Biochemist: The target is large ribosomal subunit protein eL33.

Target sequence: MKGKILSYRRGRRKQNVNQMLIEVENVTSKEDAEKLVGKKLVWETPGGREIKGELIAVHGGKGVLRAKFERNLPGQSITTFVEIEG

Starting nanobody, numbered sequentially: QVQLVESGGGLVQAGGSLRLSCAASGITFDMSAMAWYRQDPGKQRALVARIGIAGFTKYDDSVKGRFTISRDNAKNTVHLQMNSLKPEDTAVYYCNAYDADDDRDYWGQGTQVTVSS

In silico complex, binder last:
Amino acid sequence: MKGKILSYRRGRRKQNVNQMLIEVENVTSKEDAEKLVGKKLVWETPGGREIKGELIAVHGGKGVLRAKFERNLPGQSITTFVEIEG
Amino acid sequence: QVQLVESGGGLVQAGGSLRLSCAASGITFDMSAMAWYRQDPGKQRALVARIGIAGFTKYDDSVKGRFTISRDNAKNTVHLQMNSLKPEDTAVYYCNAYDADDDRDYWGQGTQVTVSS
Repeated sequence: MKGKILSYRRGRRKQNVNQMLIEVENVTSKEDAEKLVGKKLVWETPGGREIKGELIAVHGGKGVLRAKFERNLPGQSITTFVEIEG
Repeated sequence: QVQLVESGGGLVQAGGSLRLSCAASGITFDMSAMAWYRQDPGKQRALVARIGIAGFTKYDDSVKGRFTISRDNAKNTVHLQMNSLKPEDTAVYYCNAYDADDDRDYWGQGTQVTVSS
């Protein structure tokens, strides 16, 4: 299942670099997004290493999700694909 | 102030084409999902096409293969290329933006599309 990294989650004063906003293909409602909370996801670095994460919460009413990764993703991850377990 | 301004509607013969455009201001466009809805008199607005923040597209089954939604984040515009038009495509078409930064939907004023047989 494919998703894309949209941005870092915005914090009160600065970005929350531990969490990313994710848009998932064909997921456009809160109800559909809720079904994905708890699923694992993987981002692959340019060097071929994997950084694992988890979809932890729904963000807003139109299907955007928050993900937390085992370490902070670099800014170049934004607009790239992630693989979500199926 | 949020503004969504639609253009490109009009009268066209069946089988013809139109290109709708929507210019957006006052939203975080690159964090907004954009969509076209259409409304027949006396009915609710119905989704025609949606393009997500990341560019994933979704189409109503009745328009698949005939309509193409696209976005230009540099110009804050969304377009609907409408090919092989049918009389049942006659409706008012509305631009919609969902801005994920404020979790709000915004709507344009609508543009009339009339397809004659």

Structural biologist: Every structure and binding outcome here is computed, not measured.

Biochemist: The first step changes the binder's isoleucine 53 to alanine in CDR2 and tyrosine 98 to histidine in CDR3. Ile53 rests on target Leu6 and makes a backbone hydrogen bond to Glu23; Tyr98 lies against target Lys62 and hydrogen-bonds to Gly61's backbone.

Structural biologist: The pair is predicted to destabilize the complex greatly. No reliable pose emerges. Both side chains shrink, probably giving up packing, but their effects can't be separated.

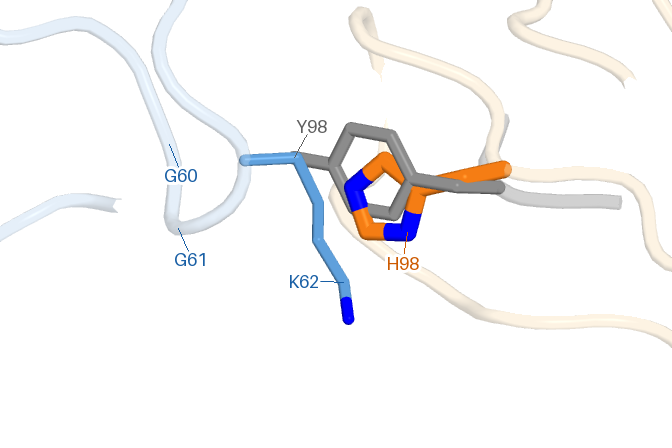
Tyrosine 98 to histidine near Gly60, Gly61 and Lys62, with the old side chain gray, the new orange and target residues blue. The close-ups each come from a single predicted structure, whose polar contacts are dashed; only those that persist from model to model count as bonds in the text.

Biochemist: What about glycine 55 to asparagine, in CDR2? Gly55 only grazes target Glu23.

Structural biologist: Predicted binding is essentially unchanged, so the starting design remains our reference, the best so far. Asn55 grazes Glu23 too.

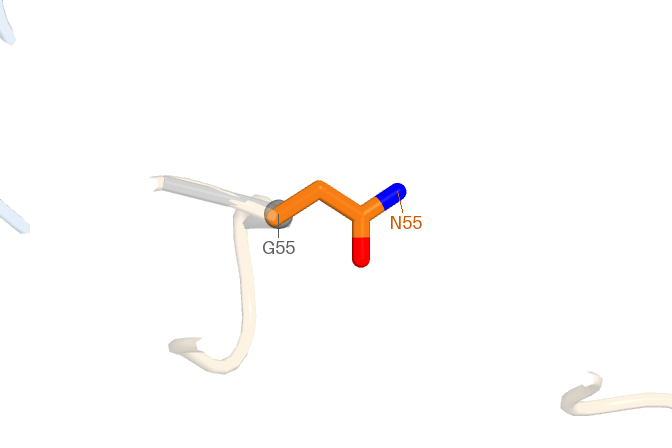
Glycine 55 to asparagine, with no target residue close enough to draw.

Biochemist: And the same glycine 55 to leucine?

Structural biologist: A large predicted loss, with no dependable pose. The loop may need a backbone conformation that glycine and asparagine adopt more readily than leucine.

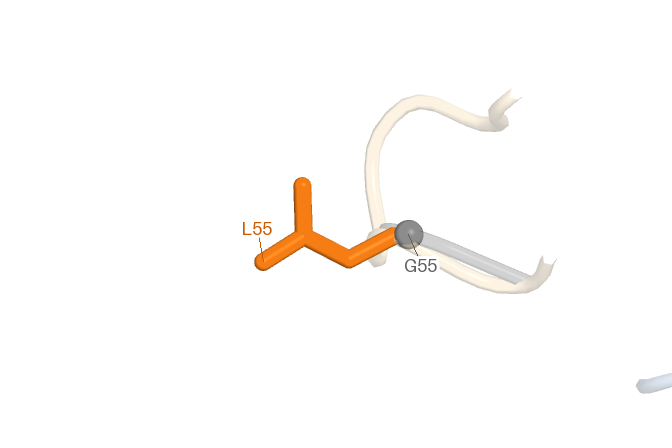
Glycine 55 to leucine, with no target residue within drawing range.

Biochemist: Next, glycine 52 to threonine and lysine 58 to serine, both in CDR2. They brush target Glu23 and Thr28, respectively.

Structural biologist: Predicted binding is much weaker. The placement becomes uncertain. Branched threonine might crowd the loop, though either swap could be responsible.

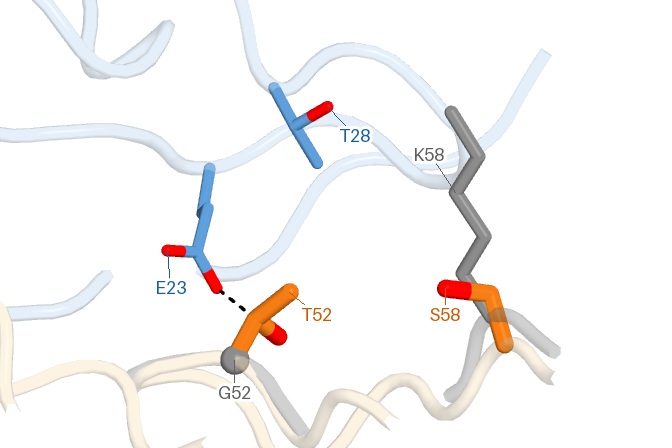
Glycine 52 to threonine and lysine 58 to serine, with target Glu23 and Thr28.

Biochemist: Suppose we change only lysine 58 to threonine, beside target Thr28?

Structural biologist: That is predicted to be harmless, and the reference stays. Thr58 makes no consistent contact. Lysine seems dispensable, which casts suspicion on position 52 in the previous step.

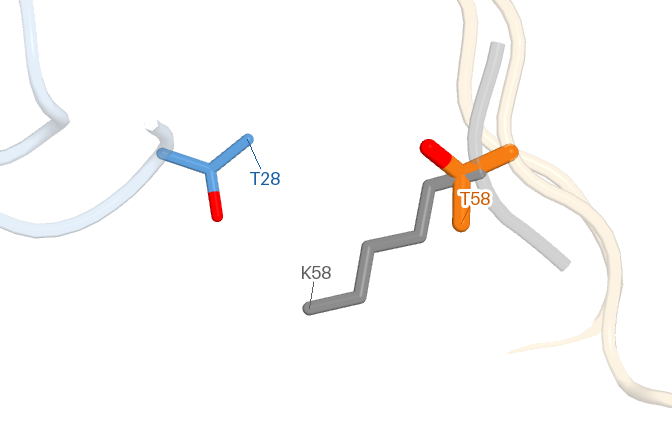
Lysine 58 to threonine near target Thr28.

Biochemist: Now phenylalanine 56 to valine. This CDR2 ring lies against target Gly3, Lys4, Glu23, Val24, Glu25 and Phe81.

Structural biologist: It is predicted to be very harmful. No convincing pose remains. Valine is hydrophobic but presumably too short to span that patch.

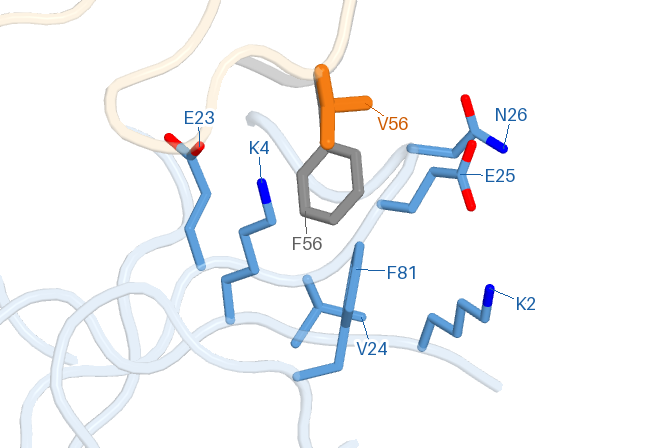
Phenylalanine 56 to valine, overlaid on the reference pose near target Lys4, Glu23 and Phe81.

Biochemist: How about phenylalanine 56 to glutamine, with aspartate 105 to glutamine? Asp105, in CDR3, forms a salt bridge with target Lys62.

Structural biologist: Predicted binding is sharply reduced, leaving no trustworthy pose. A ring and a charge disappear together, and either could matter.

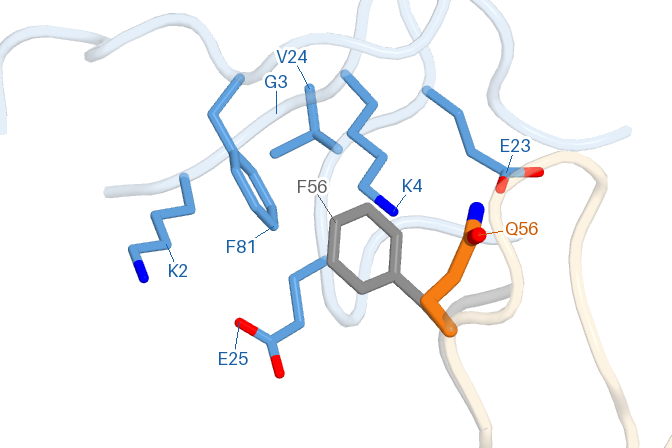
Phenylalanine 56 to glutamine, overlaid on the reference pose near target Glu23, Val24 and Phe81.

Biochemist: And phenylalanine 56 to tyrosine, on that same patch?

Structural biologist: Another large predicted loss. The binder finds no settled position. The added hydroxyl may lack room or a hydrogen-bond partner, so aromatic character alone seems insufficient.

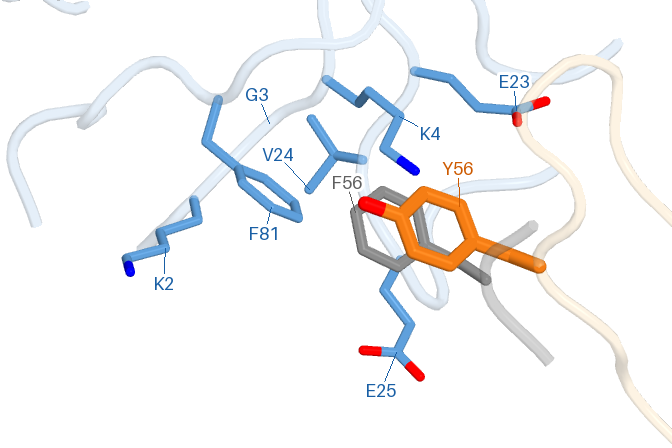
Phenylalanine 56 to tyrosine among target Lys4, Glu23, Val24 and Phe81.

Biochemist: Then threonine 57 to leucine, in CDR2. Thr57 has no consistent target contact.

Structural biologist: Predicted binding is improved, making this the new reference. Leu57 has no consistent contact either, so the interface doesn't explain the gain.

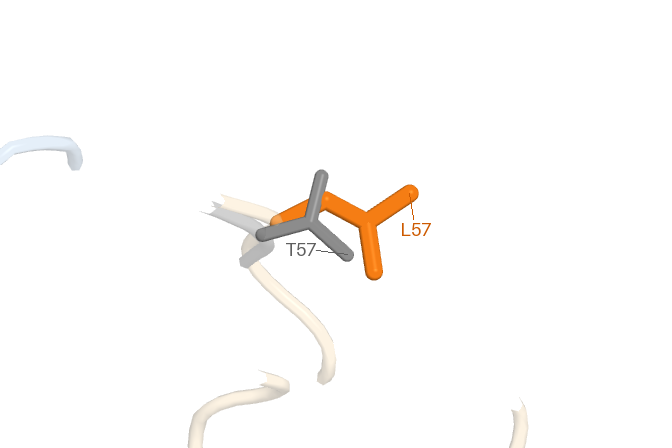
Threonine 57 to leucine, with no target residue near enough to show.

Biochemist: Next come lysine 58 to arginine and, in CDR3, alanine 100 to leucine. The old residues skim target Thr28 and His59, respectively.

Structural biologist: Together they are predicted to stabilize the complex, and both carry forward. Arg58 hydrogen-bonds to Thr28 and Leu100 packs against target His59 and Val64, while binder Met31 leaves target Leu6. Either the added bond or the hydrophobic burial could help.

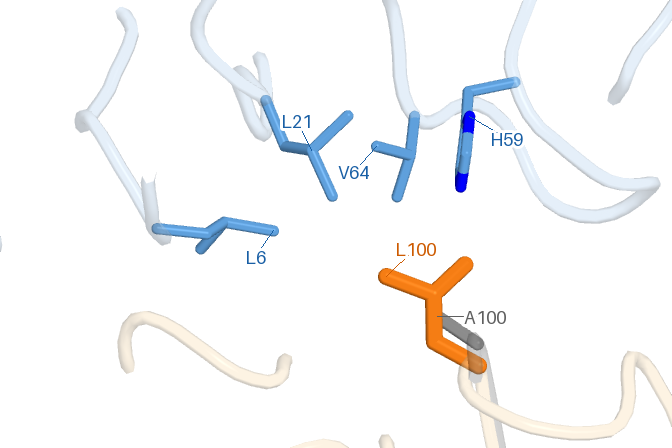
Alanine 100 to leucine near target Leu6, Leu21, His59 and Val64.

Biochemist: What of isoleucine 53 to proline, where the binder meets target Leu6 and bonds to Glu23?

Structural biologist: Predicted binding is far weaker. Pro53 packs against both, but the backbone hydrogen bond is gone, plausibly because proline lacks an amide hydrogen. Binder Arg50 gains a salt bridge to Glu23, while binder Asp103 stops packing against target Gly60.

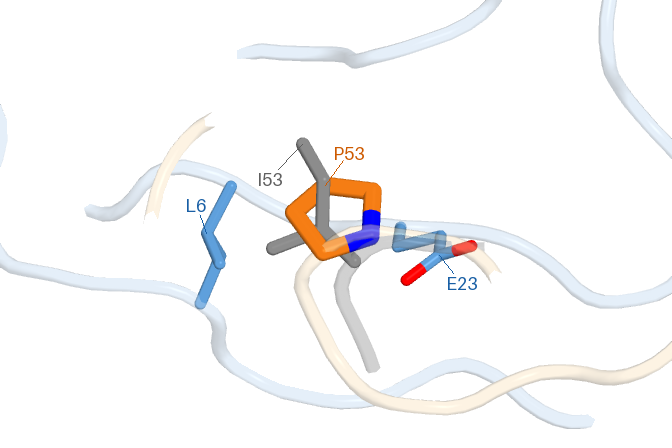
Isoleucine 53 to proline beside target Leu6 and Glu23.

Biochemist: Take phenylalanine 56 to arginine with tyrosine 98 to aspartate. One ring covers the target's Phe81 patch; the other meets Gly61 and Lys62.

Structural biologist: The pair is predicted to be severely harmful. No credible pose results. Charges probably replace ring packing poorly, although neither swap is isolated.

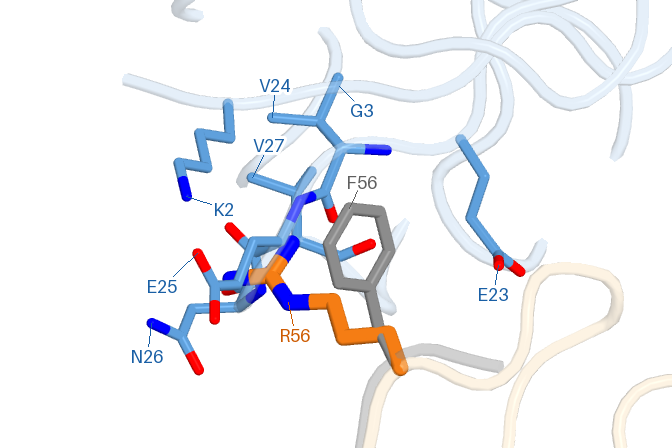
Phenylalanine 56 to arginine, overlaid on the reference pose near target Glu23, Val24 and Glu25.

Biochemist: And isoleucine 53 to leucine with phenylalanine 56 to tryptophan, at the target's Leu6 and Phe81 patches?

Structural biologist: They are predicted to destabilize the complex strongly. Leu53 keeps Leu6 and the backbone bond, and packs against target Glu23. Trp56 retains target Glu23, Glu25 and Phe81 but loses Gly3, Lys4 and Val24, making the larger ring the likelier cause.

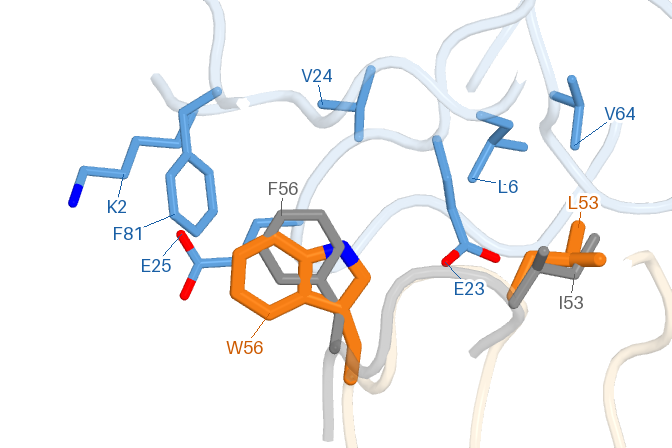
Isoleucine 53 to leucine and phenylalanine 56 to tryptophan, near target Leu6, Glu23 and Phe81.

Biochemist: Now arginine 58 to isoleucine and tyrosine 98 to tryptophan. Arg58 hydrogen-bonds to target Thr28; Tyr98 bonds to Gly61's backbone and lies on Lys62.

Structural biologist: A predicted gain, and both enter the reference. Ile58 only brushes target Asn26 and Thr28, while Trp98 packs against Lys62 and Val64. Both hydrogen bonds vanish, so broader hydrophobic packing may compensate, though the credit can't be divided.

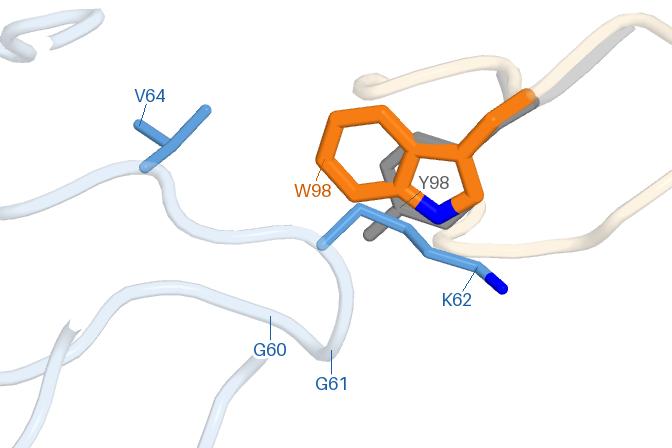
Tyrosine 98 to tryptophan near target Gly60, Gly61, Lys62 and Val64.

Biochemist: What about glycine 52 to phenylalanine with leucine 100 to alanine? Gly52 grazes target Glu23, and Leu100 now rests on Val64.

Structural biologist: Predicted binding is greatly reduced. Phe52 packs against target Glu23 and Thr28; Ala100 trades Val64 for a backbone hydrogen bond to His59. Binder Met31, Ile58 and Trp98 gain packing, but Arg50 loses target Thr28 and Phe56 loses Gly3. Crowding at 52 or lost burial at 100 could outweigh the additions.

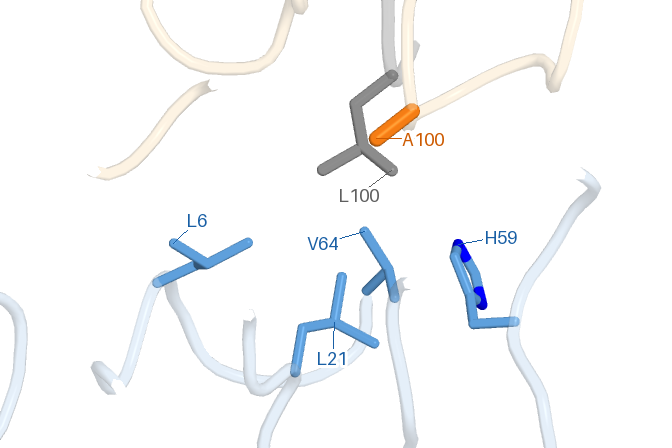
Leucine 100 to alanine near target Leu6, Leu21, His59 and Val64.

Biochemist: Consider leucine 57 to tyrosine with aspartate 103 to glutamate. Leu57 now skims target Asn26; Asp103, in CDR3, sits against Gly60 and hydrogen-bonds to Gly61's backbone.

Structural biologist: A large predicted loss. Tyr57 still skims Asn26, but Glu103 abandons both glycines to bond with target His59. Binder Arg50 bonds to target Lys62's backbone, Ile58 packs against Asn26 and Thr28, and Phe56 loses Lys4. Glutamate may be too long, though tyrosine could contribute.

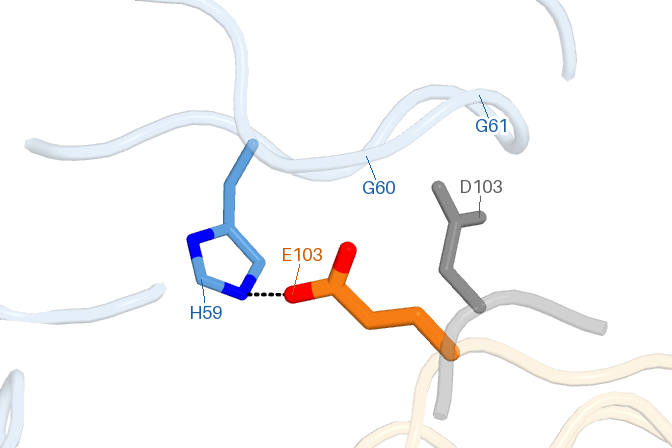
Aspartate 103 to glutamate near target His59, Gly60 and Gly61.

Biochemist: And leucine 57 to glutamine with aspartate 103 to serine, from those same contacts?

Structural biologist: Predicted binding is much weaker, with no reliable pose. Serine may not reach the glycines, but losing Leu57 could also matter.

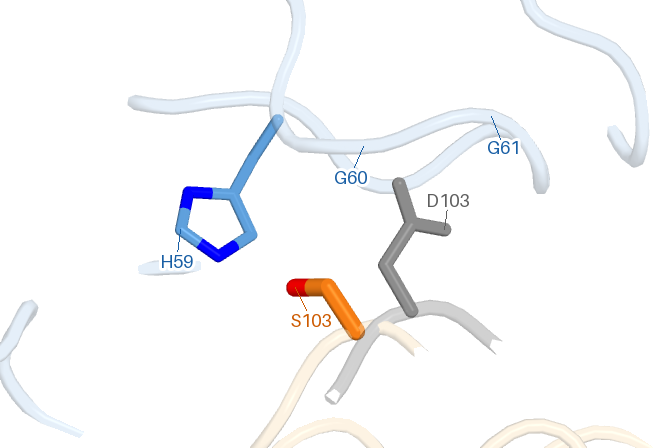
Aspartate 103 to serine near target His59, Gly60 and Gly61.

Biochemist: Which design comes out best overall?

Structural biologist: The reference carrying Leu57, Ile58, Trp98 and Leu100. Its modelled interface is confident, and predicted binding is far stronger than at the start.

Its sequence: QVQLVESGGGLVQAGGSLRLSCAASGITFDMSAMAWYRQDPGKQRALVARIGIAGFLIYDDSVKGRFTISRDNAKNTVHLQMNSLKPEDTAVYYCNAWDLDDDRDYWGQGTQVTVSS

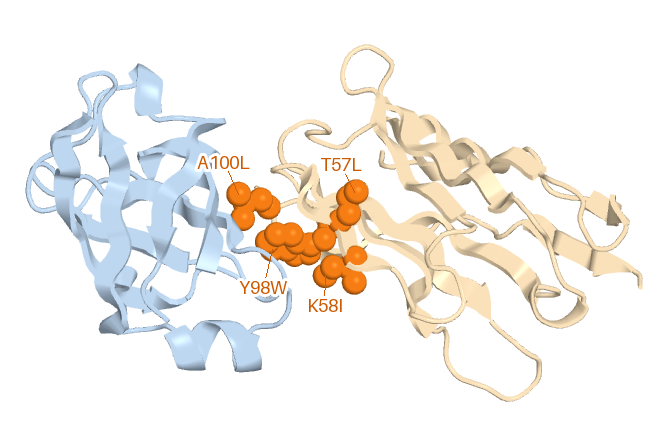
The final complex, with target pale blue, binder pale orange and side chains differing from the start as orange spheres.

Biochemist: So what does this target want from a binder?

Structural biologist: In CDR2, the predictions favor phenylalanine at 56, spanning target Lys2 to Lys4, Glu23 to Glu25 and Phe81. They favor hydrophobic Ile53 on target Leu6, with backbone hydrogen bonds from Ile53 to Glu23 and from Ala54 to Lys4 and Glu23. Binder Arg50 rests on target Thr28. Leucine is favored at 57 for unclear reasons, while 58 accepts varied side chains.

In CDR3, they favor large hydrophobic residues, Trp98 and Leu100, around target Val64, short acidic Asp103 at the target's Gly60 and Gly61, and Asp105 paired with Lys62. That evidence is less direct, since these positions change only in paired swaps.

They argue against replacing Phe56, even with another aromatic, against proline at 53 or leucine at 55, and more tentatively against enlarging Gly52 or altering Asp103.